# Reading a nanobody interface on a Bacillaceae transposase

The surface covered by this nanobody was mostly helical. It combined hydrophobic side chains with polar and positively charged ones, and it took in the far end of the target chain, where backbone groups were available for hydrogen bonds. The target was a transposase from Bacillaceae, or possibly one domain of it.

Target sequence: MTPFGAKTQTAKLAAKQMLKNIQRIGRVAWDRTVRQYVDKLPISKSAKSTLKKYIAYQSLTEVLNVVIDFSGTITNALSKQFQKMGCPAWLADMAARALVTLLL

Starting nanobody: EVQLVESGGGLVQPGGSLRLSCTTSTSILSFKVVGWYRQAPGKQRELVASIFNNDITNYADSMKGRFTISRDNARNTVFLEMNNLTTEDTAVYYCNAVRISRGFIEYDYWGQGTQVTVSS

A model of the two together, with the target as the first chain:
Amino acid sequence: MTPFGAKTQTAKLAAKQMLKNIQRIGRVAWDRTVRQYVDKLPISKSAKSTLKKYIAYQSLTEVLNVVIDFSGTITNALSKQFQKMGCPAWLADMAARALVTLLL
Amino acid sequence: EVQLVESGGGLVQPGGSLRLSCTTSTSILSFKVVGWYRQAPGKQRELVASIFNNDITNYADSMKGRFTISRDNARNTVFLEMNNLTTEDTAVYYCNAVRISRGFIEYDYWGQGTQVTVSS
């Protein structure tokens, strides 16, 4: 996966592709994938529960529609949006990186 | 030139099983997603199952756990294991592969299809 163009176009194009890919995956398969992926992470049960909530299908769909208009890289845009929603910075960064890995 | 070749279709009795194969002429992992669609006479083509290059799988609700999609990377092949077949599963089954370029441009590739007929 290779970003291209200006930073605004990188976040916008990547977010649009993530939306297409998550829609292809569908809610049931995505939420299952999130559980399986997050449960294997070396973080507390509380952090796992929080992460699953932020990247679950419905929440992520809403986030992606917002970050389409952000500048910068898709990873930074996602992290900033999760932080704005109340996610601690370290966990927001982890969520953003997981999403790039899983969807791009 | 990308080619998708389906095989494994045929005639089977209700309750029976079939395994469909889709072999690609290029590396199977070069596609973001490879999947199976089907089209029964008089109906629209519908998704059956898909598998992503990171192993995420998706199934249409109507399959209810009867179908399993899997991939053999070394053989560039995606499989659809179909169990407990009913006459409602009678259709032409198509392999579809989607490649996404570095500019996020999608390229769709389709096989010619393989007939599955479930009849007593």

Residues are numbered sequentially along each chain, without an antibody numbering scheme. Every structure and binding change here was computed, and none was measured.

At the start, the nanobody's CDR2 loop lay over target R24, I25, R32 and T33. CDR3 lay along target L13, A14 and Q17, and also reached R24. All three CDRs touched the target's closing leucines, with binder K32 in CDR1 hydrogen bonding to the backbone of target L104. A script chose the mutations, and each design was built on the current lead and compared with it.

1. D55I, in CDR2, came out ahead of the starting nanobody in the prediction. The aspartate had made no steady contact, and the isoleucine only grazed target L102. More changed around it: binder V33 gained packing against target R24, and binder F52 against target N21 and L103. Meanwhile, binder N54 and N58 lost their hydrogen bonds to the backbone of target L102 and R24, and N58 stopped packing on target I25. Removing a charge beside a hydrophobic patch may have let the loop settle differently, since the new side chain's own contact explained little. This design became the current lead.

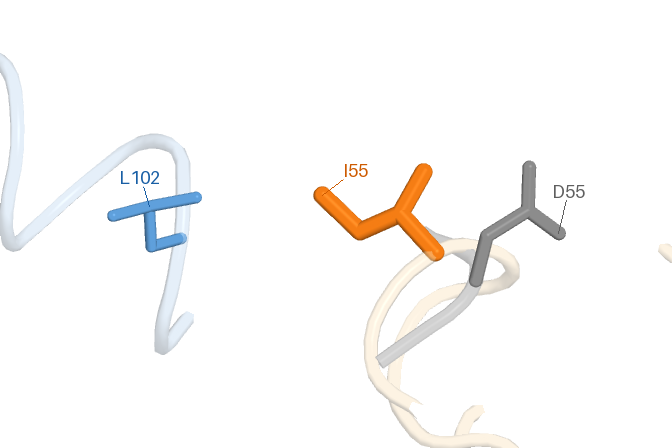
D55I beside target L102, with the old side chain in gray, the new one in orange and target residues in blue. Here and below, any dashes link polar atoms that lie close in one sampled model; the description keeps to bonds found in a majority of the models.

2. I56R/R102Y/E106Q was predicted to be strongly deleterious, and the model could not place the nanobody with confidence. In the lead, binder I56 in CDR2 packed against target I25, W30 and T33. In CDR3, R102 rested on target F4, while E106 hydrogen bonded to target Q17 and formed a salt bridge with R24. Putting a charge into a hydrophobic patch and removing a salt bridge were both plausible costs, but their shares could not be separated.

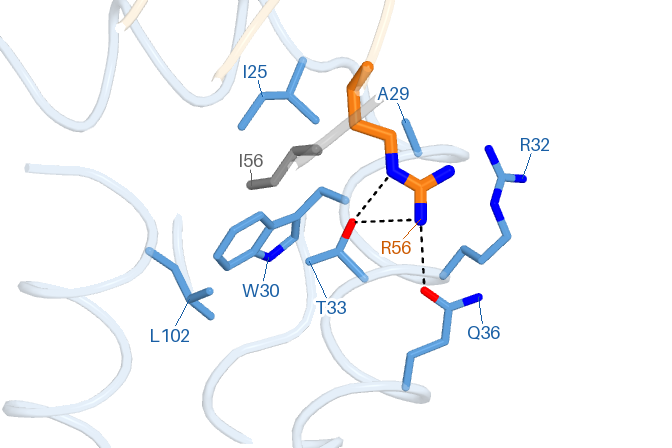
I56R with target I25, A29, W30, R32, T33, Q36 and L102.

3. With I56Y alone, predicted affinity was lower. The tyrosine kept the packing on target I25 and T33 and added a hydrogen bond to the backbone of L102, but it lost W30. Binder N58 regained its bond to the backbone of target R24. However, binder F52 left target L103, and binder N53 lost its bonds to the backbone of target T101 and L102. The larger ring seemed to make its new bond at the expense of its neighbors, so I56 stayed.

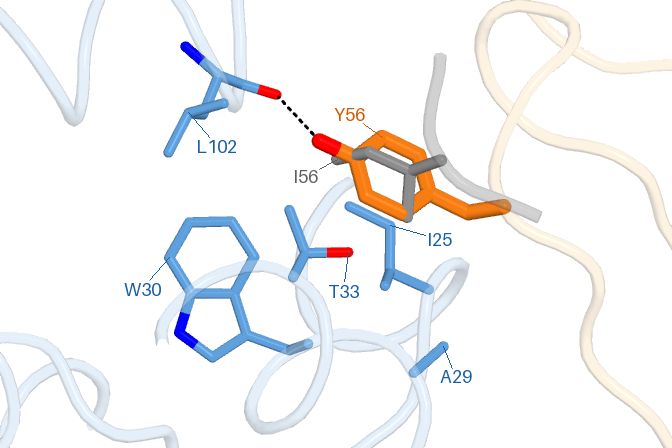
I56Y among target I25, A29, W30, T33 and L102.

4. T57K/F104Y/E106R fell far behind in the prediction and yielded no reliable binding geometry. Binder T57 had made a backbone hydrogen bond to target R32, and binder F104 had spread across target A6, Q9, L13, A14, Q17 and L104. T57K placed a positive charge near target R32, while E106R turned the salt-bridge partner of target R24 into another arginine. Repulsion was a reasonable suspect, though no single mutation could be blamed.

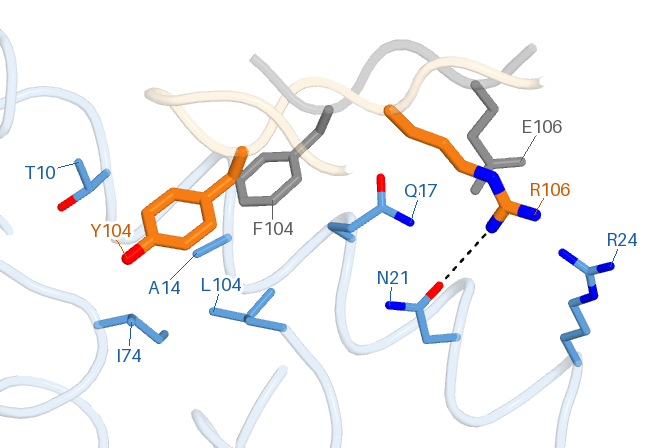
F104Y and E106R with target T10, A14, Q17, N21, R24, I74 and L104.

5. T57W/N58Y/E106Y was predicted to destabilize the complex severely. In the lead, binder N58 hydrogen bonded to the backbone of target I25 and packed on A29, next to the bond from binder T57 to target R32. The variant brought in aromatic rings at both positions and gave up the charge that paired binder E106 with target R24. Added bulk or the missing charge could have been responsible, but the pose was too uncertain to tell.

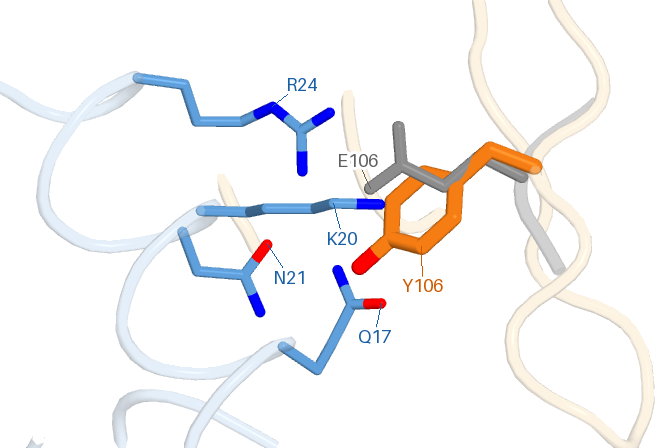
E106Y, laid onto the current lead's pose, with target Q17, K20, N21 and R24.

6. F104G lowered predicted affinity sharply. The phenylalanine had covered a broad patch that included target L13, A14, Q17 and L104, whereas glycine barely reached Q17 and K20. Because this was a single mutation, it pointed directly to binder position 104 as a major support of the interface. Losing the ring removed a large nonpolar surface, and glycine may also have made CDR3 more flexible.

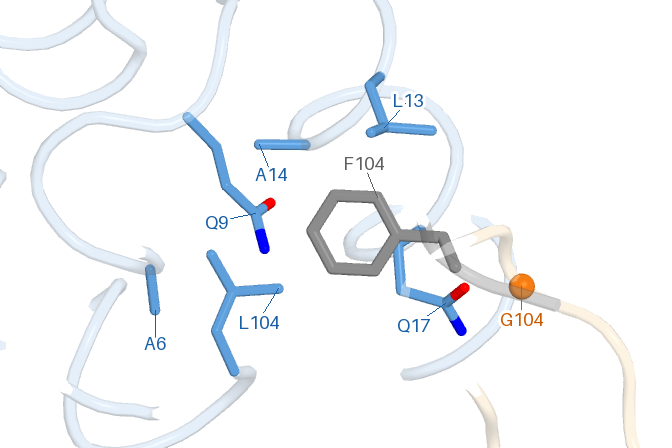
F104G with target A6, Q9, L13, A14, Q17 and L104.

7. F52W/I100V/F104Y was predicted to be highly deleterious, with no dependable pose. Binder F52 had sat among target N21, R24, I25 and L103, where the larger tryptophan may have been hard to fit. In CDR3, I100V shortened a side chain that packed on target Q17, and F104Y added a hydroxyl to the ring beside it. The result did not reveal which change mattered most.

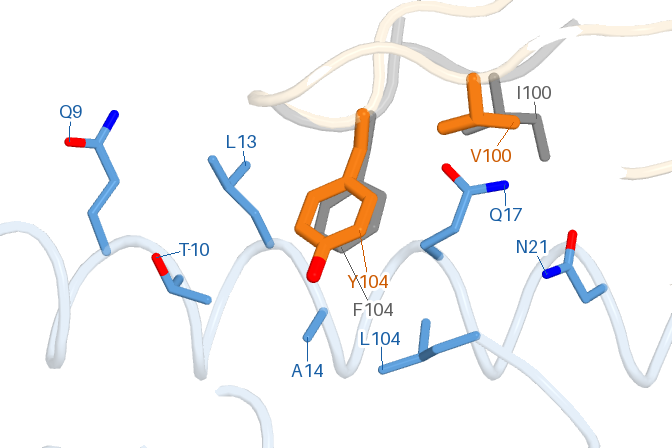
F104Y and I100V with target Q9, T10, L13, A14, Q17, N21 and L104.

8. For T57N/N58Y/F104Y, predicted affinity was higher. Binder N57 kept the backbone hydrogen bond to target R32. Y58 packed against target R24 and I25, replacing the asparagine's bond to the I25 backbone and its contact with A29, while binder F52 let go of R24. Binder Y104 retained target L13, A14, Q17 and L104 but no longer reached A6 or Q9. A ring lying against arginine and isoleucine was a plausible source of the gain, although the credit belonged to the set. N58Y and F104Y had both appeared in designs that fell far behind, a reminder that a poor combination does not condemn each member. All three mutations were carried forward in the new current lead.

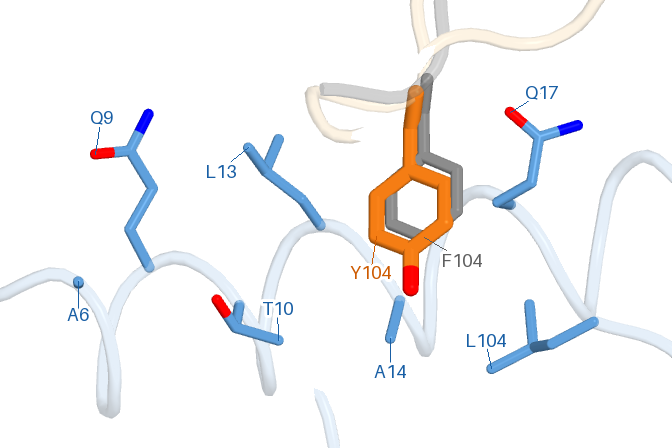
F104Y with target A6, Q9, T10, L13, A14, Q17 and L104.

9. E106Q came out behind in the prediction. In the current lead, this CDR3 glutamate hydrogen bonded to target Q17, packed on K20 and formed salt bridges with both K20 and R24. Glutamine was left with just a hydrogen bond to R24. Since the two side chains are almost the same size, the loss most likely reflected the missing negative charge. The same mutation had been part of design 2, whose much larger drop suggested that its other mutations also hurt.

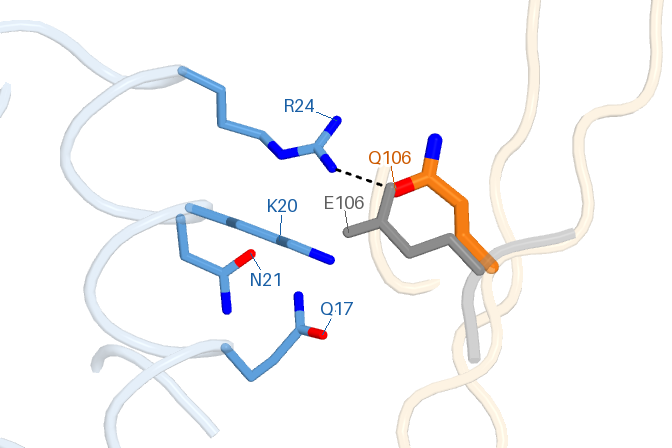
E106Q with target Q17, K20, N21 and R24.

10. I56W was predicted to destabilize the complex greatly, and no trustworthy pose emerged. Isoleucine had fitted against target I25, W30 and T33. Tryptophan is also hydrophobic, but it is much larger, flat and rigid. Taken with I56Y, the result suggested that this site suited a compact, branched side chain better than an aromatic ring.

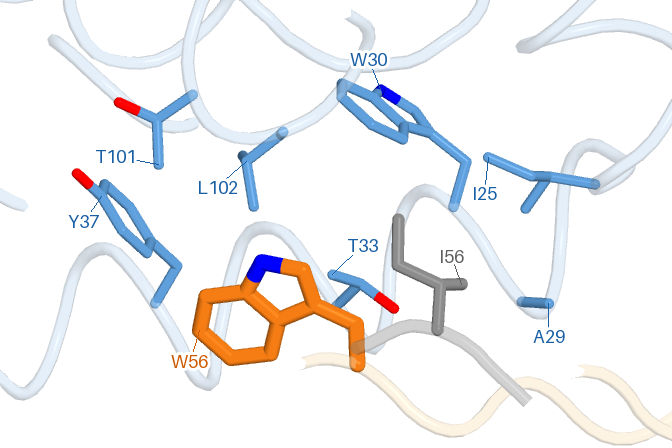
I56W with target I25, A29, W30, T33, Y37, T101 and L102.

11. Predicted affinity was much lower with Y58E. The tyrosine had packed on target R24 and I25, while glutamate made only glancing contact with those residues and A29. An acid near an arginine might look attractive, but no salt bridge appeared. Target R24 already had a partner in binder E106, and at position 58 it seemed more useful as a surface to pack against.

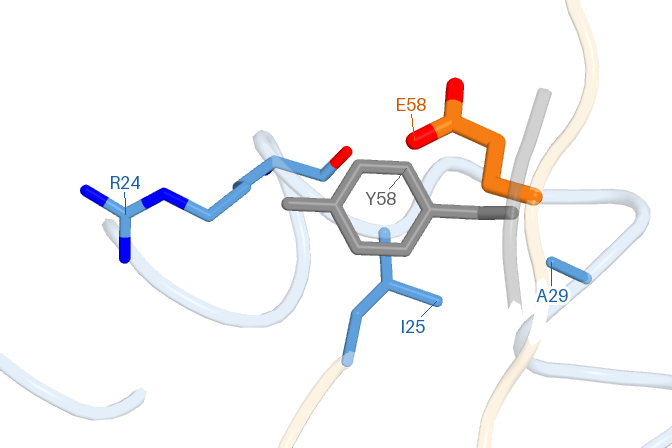
Y58E with target R24, I25 and A29.

12. K32S/Y104S/E106D landed far behind in the prediction, without a convincing placement on the target. Each mutation shortened an interface side chain. Binder K32 had reached the backbone of target L104, binder Y104 had covered the patch around target L13 and A14, and binder E106 had bridged to target K20 and R24. Losing the ring echoed F104G. Aspartate preserved the negative charge, but this combination could not show whether its shorter reach was enough.

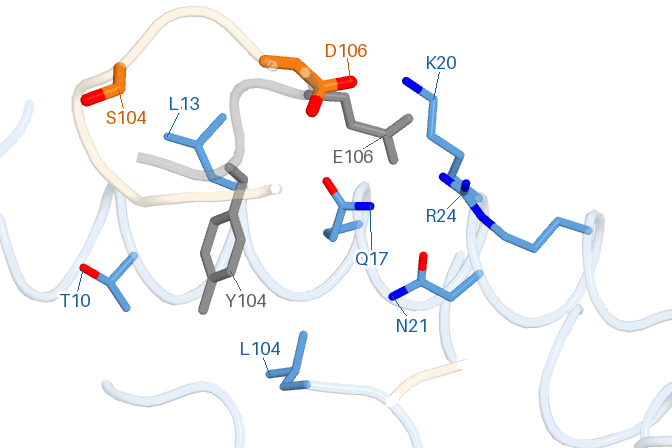
Y104S and E106D, laid onto the current lead's pose, with target T10, L13, Q17, K20, N21, R24 and L104.

13. N53L, in CDR2, was predicted to be very deleterious, and the model found no pose it could support. The asparagine had hydrogen bonded to the backbone of target T101 and L102. Leucine is similar in size, but its side chain cannot form such bonds. Although this end of the target was rich in leucines, what position 53 faced was polar backbone, which probably explained the need for an amide.

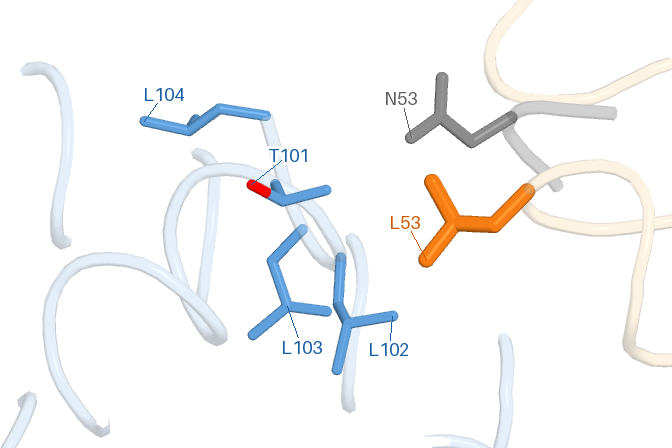
N53L with target T101, L102, L103 and L104.

14. Y58H brought a large drop in predicted affinity. Histidine hydrogen bonded to the backbone of target I25 but lost the tyrosine's packing on R24 and I25, and binder F52 moved back into contact with R24. The smaller, more polar ring apparently could not replace that packing. The contacts did not fully explain the size of the drop, since asparagine had made a similar bond in an earlier lead.

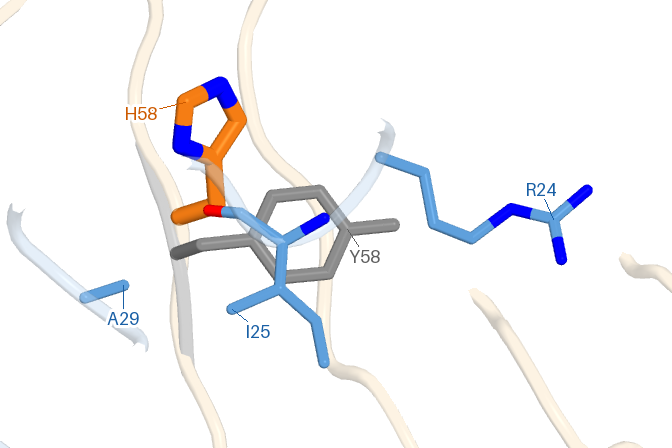
Y58H with target R24, I25 and A29.

15. I56L/N57S/Y104L looked conservative but came out far behind in the prediction. Binder S57 preserved the backbone bond to target R32. Binder L56 kept target I25 and T33 but lost W30, as tyrosine had. The leucine at binder position 104 packed on target Q9, L13 and A14, giving up Q17 and the target's own L104. Both leucine mutations kept a nonpolar surface while changing its shape, which hinted that fit mattered, though neither was tested alone.

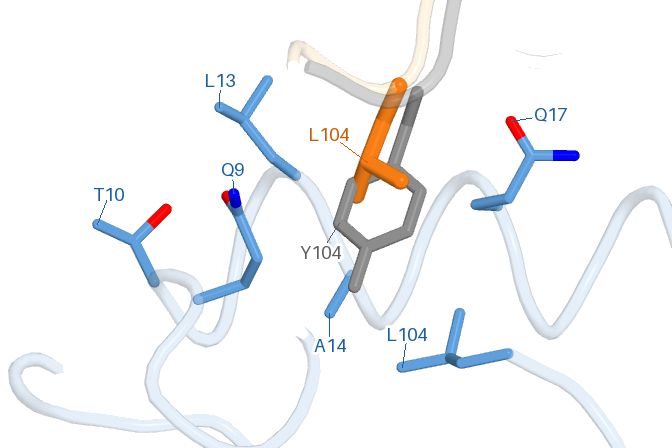
Binder Y104L with target Q9, T10, L13, A14, Q17 and L104.

16. N57K/I100V/E106R was predicted to be strongly destabilizing and left the binding mode unresolved. As in design 4, a lysine arrived near target R32, and an arginine replaced the glutamate that paired with the target's basic residues, here K20 and R24. I100V also trimmed the side chain that lay against target Q17. The outcome was consistent with charge repulsion, without isolating it.

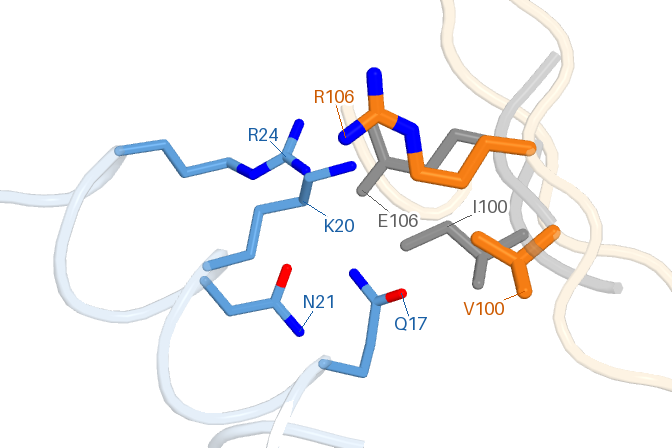
E106R and I100V, laid onto the current lead's pose, with target Q17, K20, N21 and R24.

17. With F52K/Y58W/Y104M, predicted affinity fell steeply, and the pose was again uncertain. Binder F52 had packed on target N21, I25 and L103, Y58 on target R24 and I25, and Y104 on the patch around target L13. These rings became a charged chain, a larger ring and a flexible chain, respectively. Any of them might have disturbed the packing.

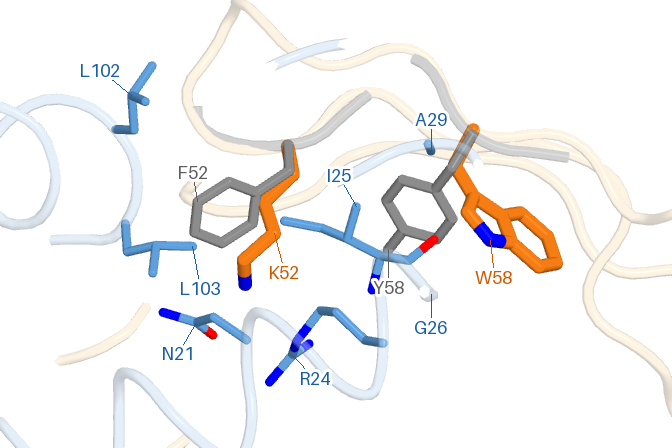
F52K and Y58W, laid onto the current lead's pose, with target N21, R24, I25, G26, A29, L102 and L103.

18. Y104D was predicted to be severely deleterious, and the nanobody could no longer be positioned reliably. A short, charged side chain replaced the ring that had covered target L13, A14, Q17 and L104. Aspartate probably failed to fill that space, and shielding its charge from water against a largely nonpolar patch would have been costly. Together with F104G, this supported a need for a large packing group here.

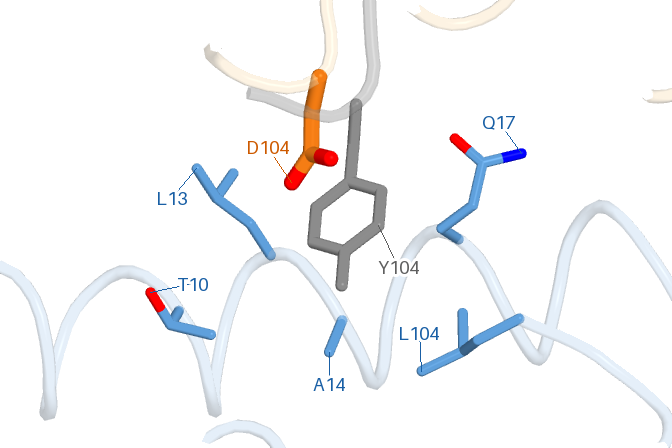
Y104D, laid onto the current lead's pose, with target T10, L13, A14, Q17 and L104.

The best design overall was design 8, which carried D55I/T57N/N58Y/F104Y relative to the start. It came out far ahead of the starting nanobody in the prediction, with a confidently modelled interface.

Final nanobody: EVQLVESGGGLVQPGGSLRLSCTTSTSILSFKVVGWYRQAPGKQRELVASIFNNIINYYADSMKGRFTISRDNARNTVFLEMNNLTTEDTAVYYCNAVRISRGYIEYDYWGQGTQVTVSS

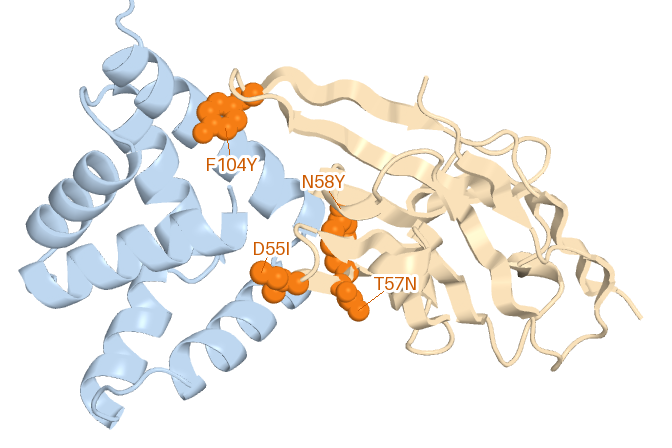
The whole final complex, with the target in pale blue, the nanobody in pale orange and the side chains that differ from the start as orange spheres.

## What the predictions favor on this target

In CDR3, the predictions favored phenylalanine or tyrosine at binder position 104, covering target L13, A14, Q17 and L104. They also favored glutamate at binder 106, facing target K20 and R24, where even a neutral amide cost predicted affinity.

In CDR2, they favored isoleucine at 56 against target I25, W30 and T33, tyrosine at 58 against target R24 and I25, and asparagine at 53 to bond with the backbone of target T101 and L102. Isoleucine was preferred to aspartate at 55, apparently for indirect reasons. Position 57 bonded to target R32 through the backbone and kept that bond as threonine, asparagine or serine. Binder K32, V33, F52 and I100 completed the modelled interface, but none was mutated alone, so their requirements remained less clear.

The changes to avoid, by these predictions, were glycine or aspartate at 104, large aromatics at 56, leucine at 53, glutamate or histidine at 58, and loss of the charge at 106. Adding positive charge near the target's arginines and lysine also looked unfavorable, although that evidence came only from combined mutations.